The binder covered a largely helical surface of a GMP/IMP nucleotidase from a Gammaproteobacteria bacterium, where nonpolar side chains lay among acidic and polar ones beside a short strand. All structures and binding effects described here were predicted by computation, and none was measured.

Target sequence: MHQSQCQPLPEIILLDMDGTLLDLRYDDQFWEQFLPRAYAGHYGIDIETARADLAARLKATRGTLTWYNIDHWSEELGVNILQLKREYNGLIRYRPGTLDFLQRAKSLAIPTVLATNAHPDLVEFKITALHEQGLPFTSFFDAIVTSHQYQAAKESIDFWAALQNDQSFDPKAALFVDDNLAVLKAAATFGIGRCVAVDQPDLSKPPKAVTDYESVTSLDEIQFAS

Starting binder, a minibinder of 94 residues: SRSAYGELTVDNAEDIAFIFRMFARSGRRDRAVELLRELADLSGSPRLEALADAVAAGEGLTPEQIDVLVDAVREIAEGPPDPDRVRAKLARLR

Predicted starting complex, target first:
């Protein structure tokens, strides 16, 4: 029974991409469905063996920058992840209410930064895909920061220290939105004043229970004084 | 005109600059240089060639250098008053 409350205007908005702005279904379906089939086909192994092997490798690196690094996975698996993403033809789309939120932040002239663990090649890929759909993306952001440029995943306090130094903001006056609870924990521990969870990052899956953070299903549920 | 990053338009010049800045800061310096050299070829711009050389050498990026990139993309997309380019743009609107 948690809902957004009207809050003071943030001095900066920090936004995750996958699972927060964009439907995580694209990424979940790629890693859970498409990649295992391509991997199995490439090596001539059965699909269940391929799925189990990939799951174990992914689990072993969860929460680290390596987990997000498609160059690592291309080398480790012997297949070109970016090329497979191009072949996959999954739907890259905004989550409901996201464009309304981004427009509101822009109309209020609130500094807004994209803060993502995504590999830069995947960010470029998604910008291009949205542009081909006639949808704006980059015009909403004053900056992008990737965990790869800091060599630290958002689950690490080191990411947040680097971000504060890079973007010169007061953490207590920041709004951060992300679907990943371990990331929200790191942000809150660092001192980010308002952390909001997205409880249904993949629109094809049921919402998750979120009890430790303010949570929303759509970004347009986030309230602040205007 | 087209590049490896899609059709260049006035509307996506900022997207291209955004992608460039991201690549330059995210360990994808090679991709940032590729973009600059492609745009330099399309525009004939010595300034973009010089910028590509600087980025390849590991030099920092200034806001002025980003503005050069944005301007170059917009110039390629709009074209100078060149009757052949104007005719090509109008044909694409059909």
């Amino acid at each position: 029974m948690h809902q957004s409350q009207c809050q003071p205007l943030p001095e900066i908005i920090l936004l995750d991409m996958d699972g927060t702005l964009l439907d995580l279904r694209y990424d979940d379906q790629f890693w859970e469905q498409f990649l295992p089939r391509a991997y199995a086909g490439h090596y001539g192994i059965d699909i269940e063996t391929a799925r189990a092997d990939l799951a174990a490798r992914l689990k072993a690196t969860r929460g680290t920058l390596t987990w997000y690094n498609i160059d690592h996975w291309s080398e480790e698996l012997g297949v070109n992840i970016l090329q497979l993403k191009r072949e996959y033809n999954g739907l890259i789309r905004y989550r409901p209410g996201t464009l309304d939120f981004l427009q509101r932040a822009k109309s209020l002239a609130i500094p807004t930064v994209l803060a993502t663990n995504a590999h830069p090649d995947l960010v470029e890929f998604k910008i291009t895909a949205l542009h081909e759909q006639g949808l704006p993306f980059t015009s909403f952001f004053d900056a992008i920061v990737t965990s790869h440029q800091y060599q630290a995943a958002k689950e690490s306090i080191d990411f947040w220290a680097a971000l504060q130094n890079d973007q010169s903001f007061d953490p207590k006056a920041a709004l951060f939105v992300d679907d990943n609870l371990a990331v929200l924990k790191a942000a809150a521990t660092f001192g980010i004043g308002r952390c909001v969870a997205v409880d249904q990052p993949d629109l094809s899956k049921p919402p998750k229970a979120v009890t430790d953070y303010e949570s929303v299903t759509s970004l347009d549920e986030i309230q602040f004084a205007s | 005109s087209r590049s490896a990053y899609g059709e260049l338009t006035v509307d996506n010049a900022e997207d291209i600059a955004f992608i460039f800045r991201m690549f330059a800061r995210s360990g994808r310096r090679d991709r940032a240089v590729e973009l600059l050299r492609e745009l330099a070829d399309l525009s004939g711009s010595p300034r973009l060639e010089a910028l590509a050389d600087a980025v390849a050498a590991g030099e920092g990026l200034t806001p002025e250098q980003i503005d050069v990139l944005v301007d170059a993309v917009r110039e390629i997309a709009e074209g100078p008053p060149d009757p052949d380019r104007v005719r090509a743009k109008l044909a694409r609107l059909r």

The binder's first helix laid Phe18, Ile19, Met22 and Phe23 across a target patch that included Pro120, Val123, Ile127 and Ile144. Nearby, the binder's Asp15 hydrogen-bonded to the target's Thr138, and its Arg28 and Arg31 formed salt bridges with the target's Asp121. Each mutant was made from, and compared with, the best design up to that point, called the baseline.

Changing Leu61 to Asn, in a binder loop, raised predicted affinity. Neither side chain touched the target steadily, so the contacts at this position did not explain the gain. The mutant became the baseline.

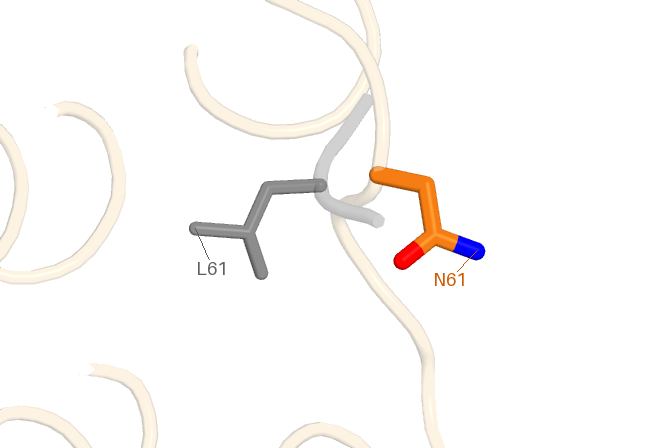
Leu61 to Asn is shown with the old binder overlaid on the new pose, the old side chain gray and the new one orange; target residues, blue in the close-ups, are too distant to appear here. Each close-up shows one of several predicted models, with close polar atoms joined by dashes; the description keeps to bonds found in a majority of the models.

With Ile19 to Trp, in the first helix, the binder was far less likely to bind, by the model. Isoleucine had rested against the target's Glu124 and Ile127, whereas the mutant could not be placed reliably. The large indole ring probably needed more room than this site offered, and Ile19 stayed.

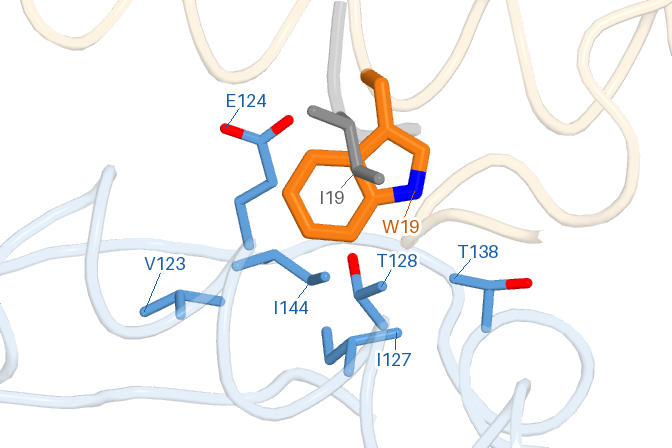
Ile19 to Trp is shown with the target's Val123, Glu124, Ile127, Thr128, Thr138 and Ile144.

Ser26 to Phe, farther along that helix, lowered predicted affinity sharply. Serine had touched the target's Pro120 and hydrogen-bonded to Thr146. The mutant had no dependable pose, but a phenyl ring cannot replace that bond and may have crowded the site. It was discarded.

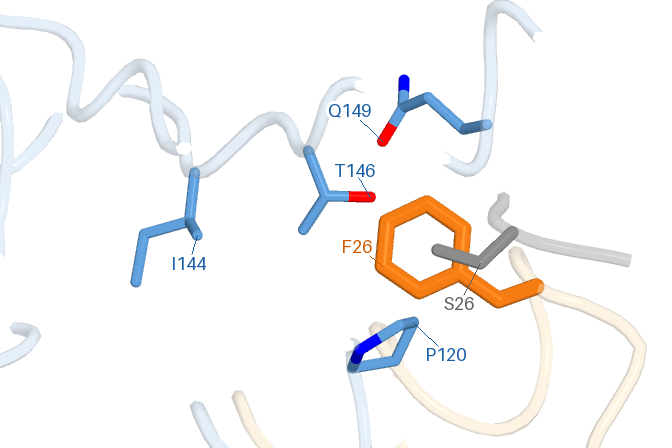
Ser26 to Phe is shown with the target's Pro120, Ile144, Thr146 and Gln149.

Predicted affinity fell steeply when Phe23, also in the first helix, was changed to Ser. The ring had covered the target's Pro120 and Glu124, and without it the model found no convincing complex. Aromatic rings stack well against proline, and a small, polar serine presumably left that surface uncovered. Phe23 was retained.

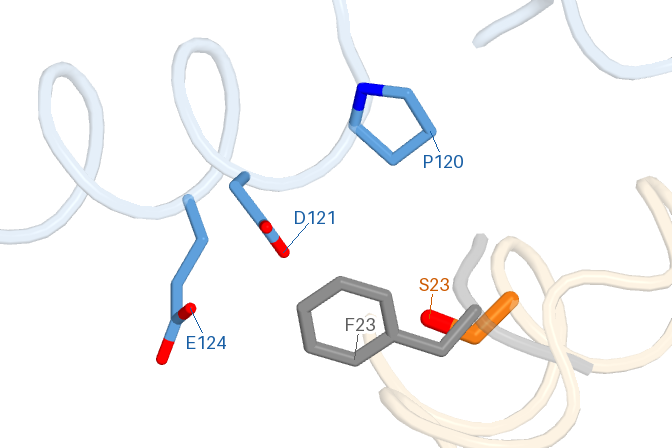
Phe23 to Ser is overlaid on the earlier pose, beside the target's Pro120, Asp121 and Glu124.

The next mutant combined Tyr5 to Leu, in the N-terminal loop, with Arg31 to His, in the second helix, and was much less likely to bind, by the model. In the baseline, Tyr5 lay against the target's His131, and Arg31 formed salt bridges with Asp121 and Glu124. Leucine only grazed Glu124 and Thr128, while the shorter, mostly neutral histidine managed a hydrogen bond to Asp121. The binder's Asn12 gained a hydrogen bond to the target's His131. Losing the salt bridges was a plausible cause of the decline, though the substitutions were not separated. Neither was kept.

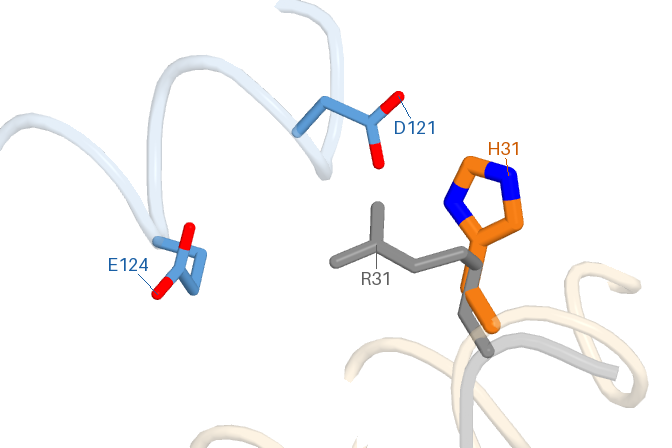
Arg31 to His is shown with the target's Asp121 and Glu124.

Met22 to Gln, in the first helix, brought a large drop in predicted affinity. Methionine had nestled among the target's Pro120, Val123, Glu124 and Thr146, and the mutant's placement was uncertain. Glutamine is similar in size, which suggested that its polar amide was the difficulty in this largely nonpolar site. The baseline stood.

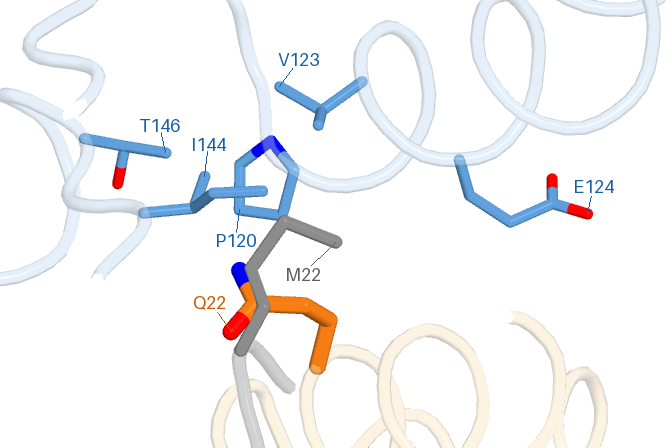
Met22 to Gln is shown with the target's Pro120, Val123, Glu124, Ile144 and Thr146.

Together, Ser26 to Asn in the first helix and Leu69 to Val in the fourth made the binder more likely to bind, by the model. Asparagine preserved serine's contact with the target's Pro120 and its hydrogen bond to Thr146, and it also hydrogen-bonded to Gln149, including that residue's backbone. The binder's Met22 lost its contact with Thr146, and position 69 had no lasting target contact before or after. An amide that both donates and accepts hydrogen bonds seemed well suited to this polar edge, although the gain could not be assigned to either substitution alone. Both entered the baseline.

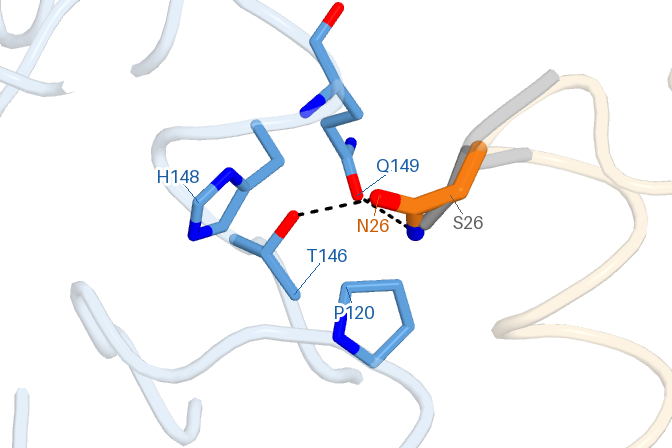
Ser26 to Asn is shown with the target's Pro120, Thr146, His148 and Gln149.

Replacing Arg31 with Phe cut predicted affinity severely. Arginine had paired with the target's Asp121 and Glu124, which an uncharged ring cannot do, and no trustworthy pose emerged. This single substitution supported the inference that the acidic patch called for a positive charge at position 31. Arginine remained.

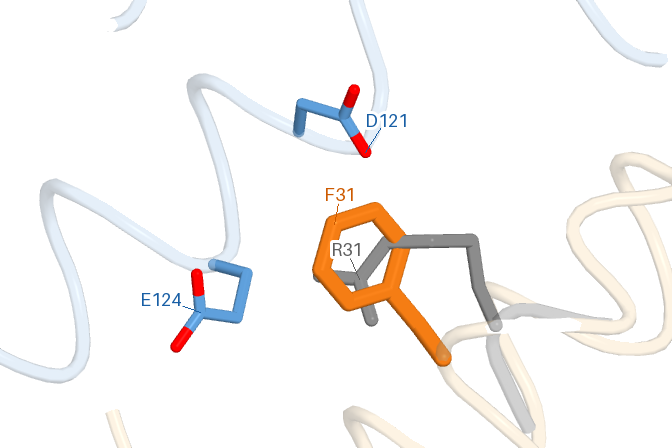
Arg31 to Phe is shown with the target's Asp121 and Glu124.

Tyr5 to Arg left predicted affinity about where it was. Tyrosine's contact with the target's His131 gave way to packing and a hydrogen bond with Thr128, while the binder's Ala4 lost touch with the target's Glu132. The loop appeared able to trade one set of contacts for another. With no clear gain, Tyr5 stayed.

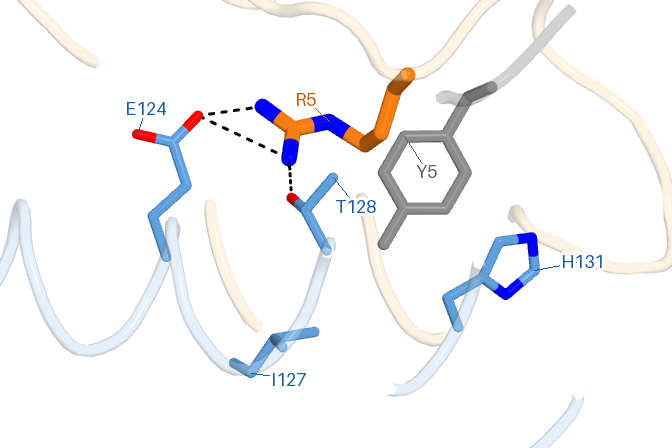
Tyr5 to Arg is shown with the target's Glu124, Ile127, Thr128 and His131.

A mutant carrying Met22 to Trp and, in the loop after the first helix, Arg28 to Asn was far less likely to bind, by the model. In the baseline, Met22 fitted against the target's Pro120, Val123, Glu124 and Ile144, and Arg28 formed a salt bridge with Asp121. The mutant could not be positioned with confidence. Tryptophan's bulk, the lost charge or both could have been responsible, and the pair was dropped.

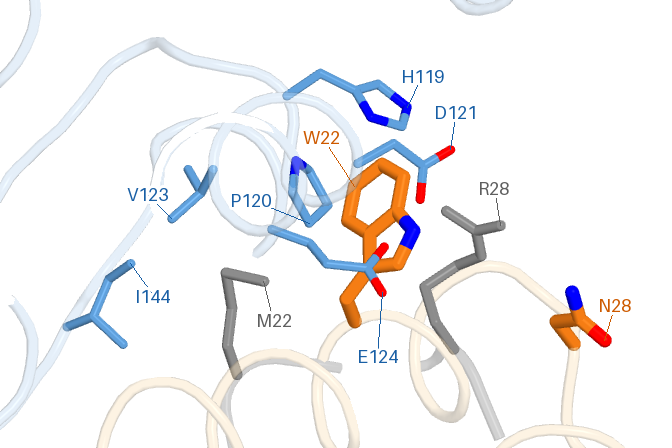
Met22 to Trp and Arg28 to Asn are overlaid on the earlier pose, with the target's His119, Pro120, Asp121, Val123, Glu124 and Ile144.

Predicted affinity plunged with Met22 to Glu. No reliable pose was found, but a carboxylate in methionine's place would have faced the target's nonpolar Pro120, Val123 and Ile144, close to the like charge of Glu124. As with glutamine, burying a polar group was probably costly. Met22 was kept.

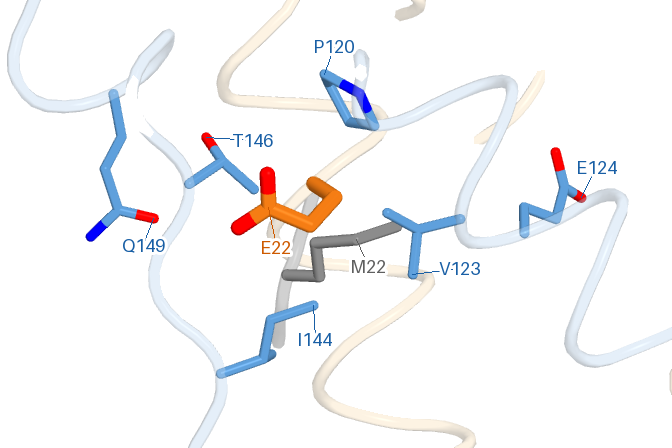
Met22 to Glu is overlaid on the earlier pose, with the target's Pro120, Val123, Glu124, Ile144, Thr146 and Gln149.

After Arg2 to Leu, in the N-terminal loop, the binder was about as likely to bind as before, by the model. Neither residue held a steady contact with the target, consistent with a position that contributed little. The baseline was unchanged.

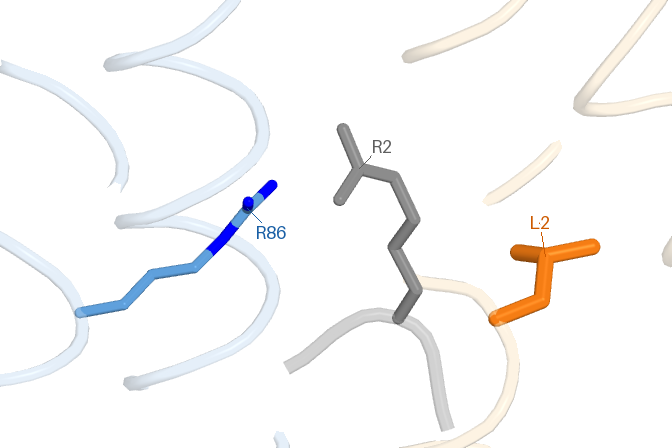
Arg2 to Leu is shown with the target's Arg86.

Pairing Asp15 to Leu, in the first helix, with Arg31 to Tyr reduced predicted affinity greatly. Asp15 had touched the target's Ile127 and hydrogen-bonded to Thr138, a bond leucine's side chain cannot make, and tyrosine lacked the charge for Arg31's salt bridges. The mutant's pose was unresolved. Since an aromatic residue at position 31 had already been damaging alone, the result said little about Asp15 itself. Both substitutions were set aside.

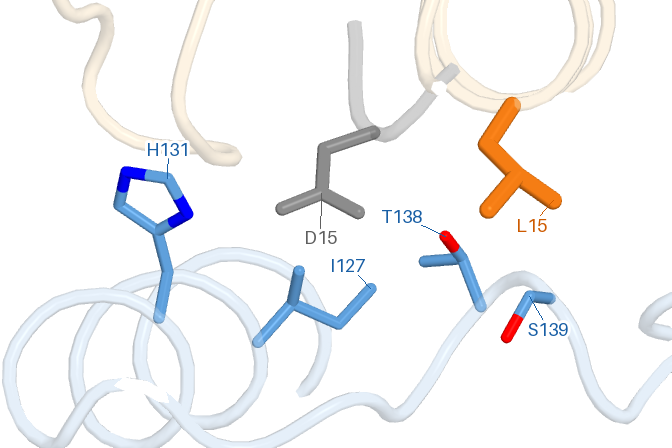
Asp15 to Leu is overlaid on the earlier pose, with the target's Ile127, His131, Thr138 and Ser139.

Arg2 to His with Arg28 to Glu made binding much less likely, by the model. Arg2 had no stable partner on the target, whereas Arg28 had paired with Asp121, and the mutant yielded no credible arrangement. Given the earlier tolerance of leucine at position 2, placing a negative charge near the target's Asp121 was the likelier cause, though it was not tested alone. Neither substitution was carried forward.

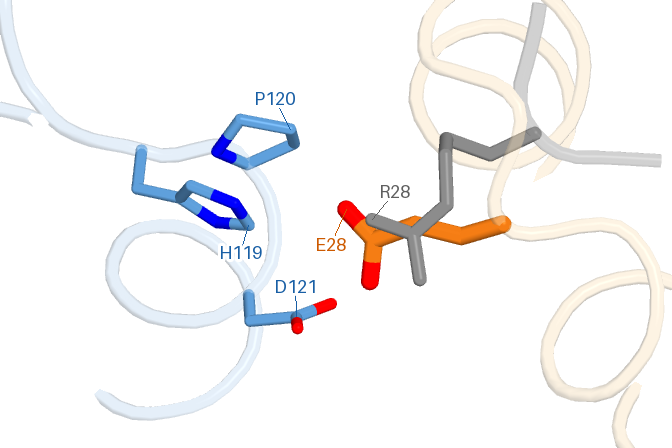
Arg28 to Glu is overlaid on the earlier pose, with the target's His119, Pro120 and Asp121.

Predicted affinity held roughly steady when Phe18 to Leu was combined with Ile19 to Leu. Phe18 had spanned the target's Ile127, Thr138, Phe141 and Ile144, of which Leu18 reached only Thr138, and Leu19 merely brushed Glu124 and Ile127. Elsewhere, the binder's Met22 regained Thr146, its Ala4 lost Glu132, and its Arg31 lost the salt bridge with Asp121. The thinner contacts did not explain the even outcome, though keeping moderately sized hydrophobic residues may have sufficed. The baseline was retained.

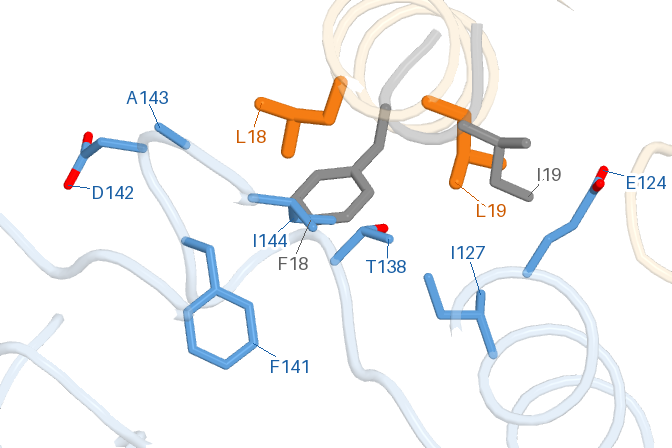
Phe18 to Leu and Ile19 to Leu are shown with the target's Glu124, Ile127, Thr138, Phe141, Asp142, Ala143 and Ile144.

Predicted affinity rose with Leu35 to Lys, in the second helix. Leucine had scarcely reached the target's Glu124, whereas lysine formed a salt bridge with it. A long, positive side chain apparently turned a marginal contact into a useful one, and the mutant became the baseline.

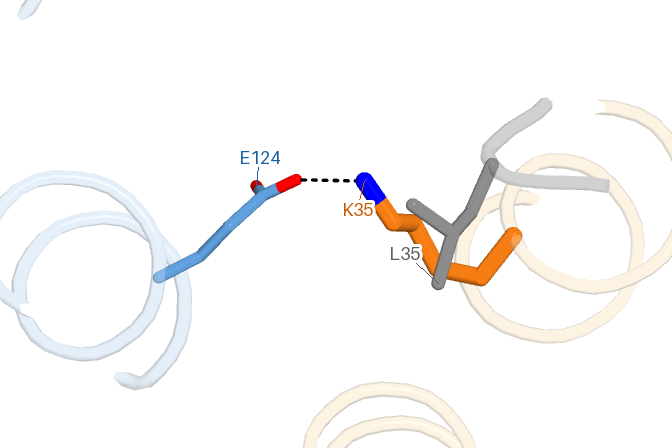
Leu35 to Lys is shown with the target's Glu124.

That mutant was the best design overall, carrying Ser26 to Asn, Leu35 to Lys, Leu61 to Asn and Leu69 to Val. By the model, it was far more likely to bind than the starting binder, and its interface was predicted with confidence.

Final binder: SRSAYGELTVDNAEDIAFIFRMFARNGRRDRAVEKLRELADLSGSPRLEALADAVAAGEGNTPEQIDVVVDAVREIAEGPPDPDRVRAKLARLR

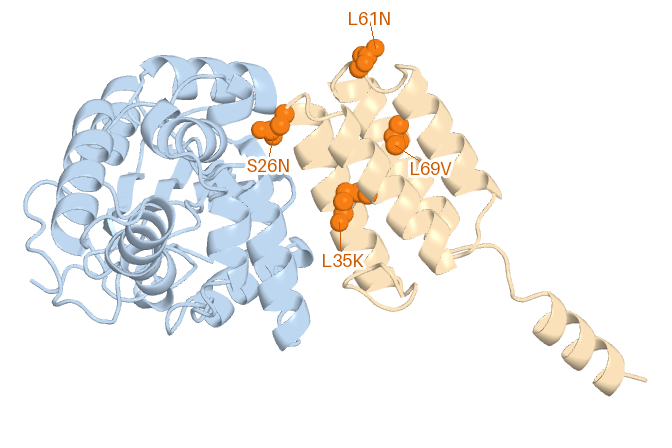
The final complex is shown with the target pale blue, the binder pale orange and the side chains that differ from the start as orange spheres.

Against this target, the predictions favored a nonpolar center on the binder's first helix, with Met22 against the target's Pro120, Val123 and Ile144, and Phe23 over Pro120 and Glu124. Binder positions 18 and 19, near the target's Ile127, tolerated a pair of leucines. At the edges, the favored design had a compact hydrogen-bonding residue at position 26, facing the target's Thr146 and Gln149, and kept Asp15 bonded to Thr138. Positive charge was preferred opposite the target's Asp121 and Glu124, supplied by Arg28, Arg31 and Lys35. The binder's Arg25 also paired with the target's Asp166, but was never varied.

The predictions argued against polar residues at binder positions 22 and 23, tryptophan at 19, phenylalanine at 26 and loss of the charge at 31. Tryptophan at 22 and loss of arginine at 28 also looked unfavorable, although each was tried only alongside another substitution.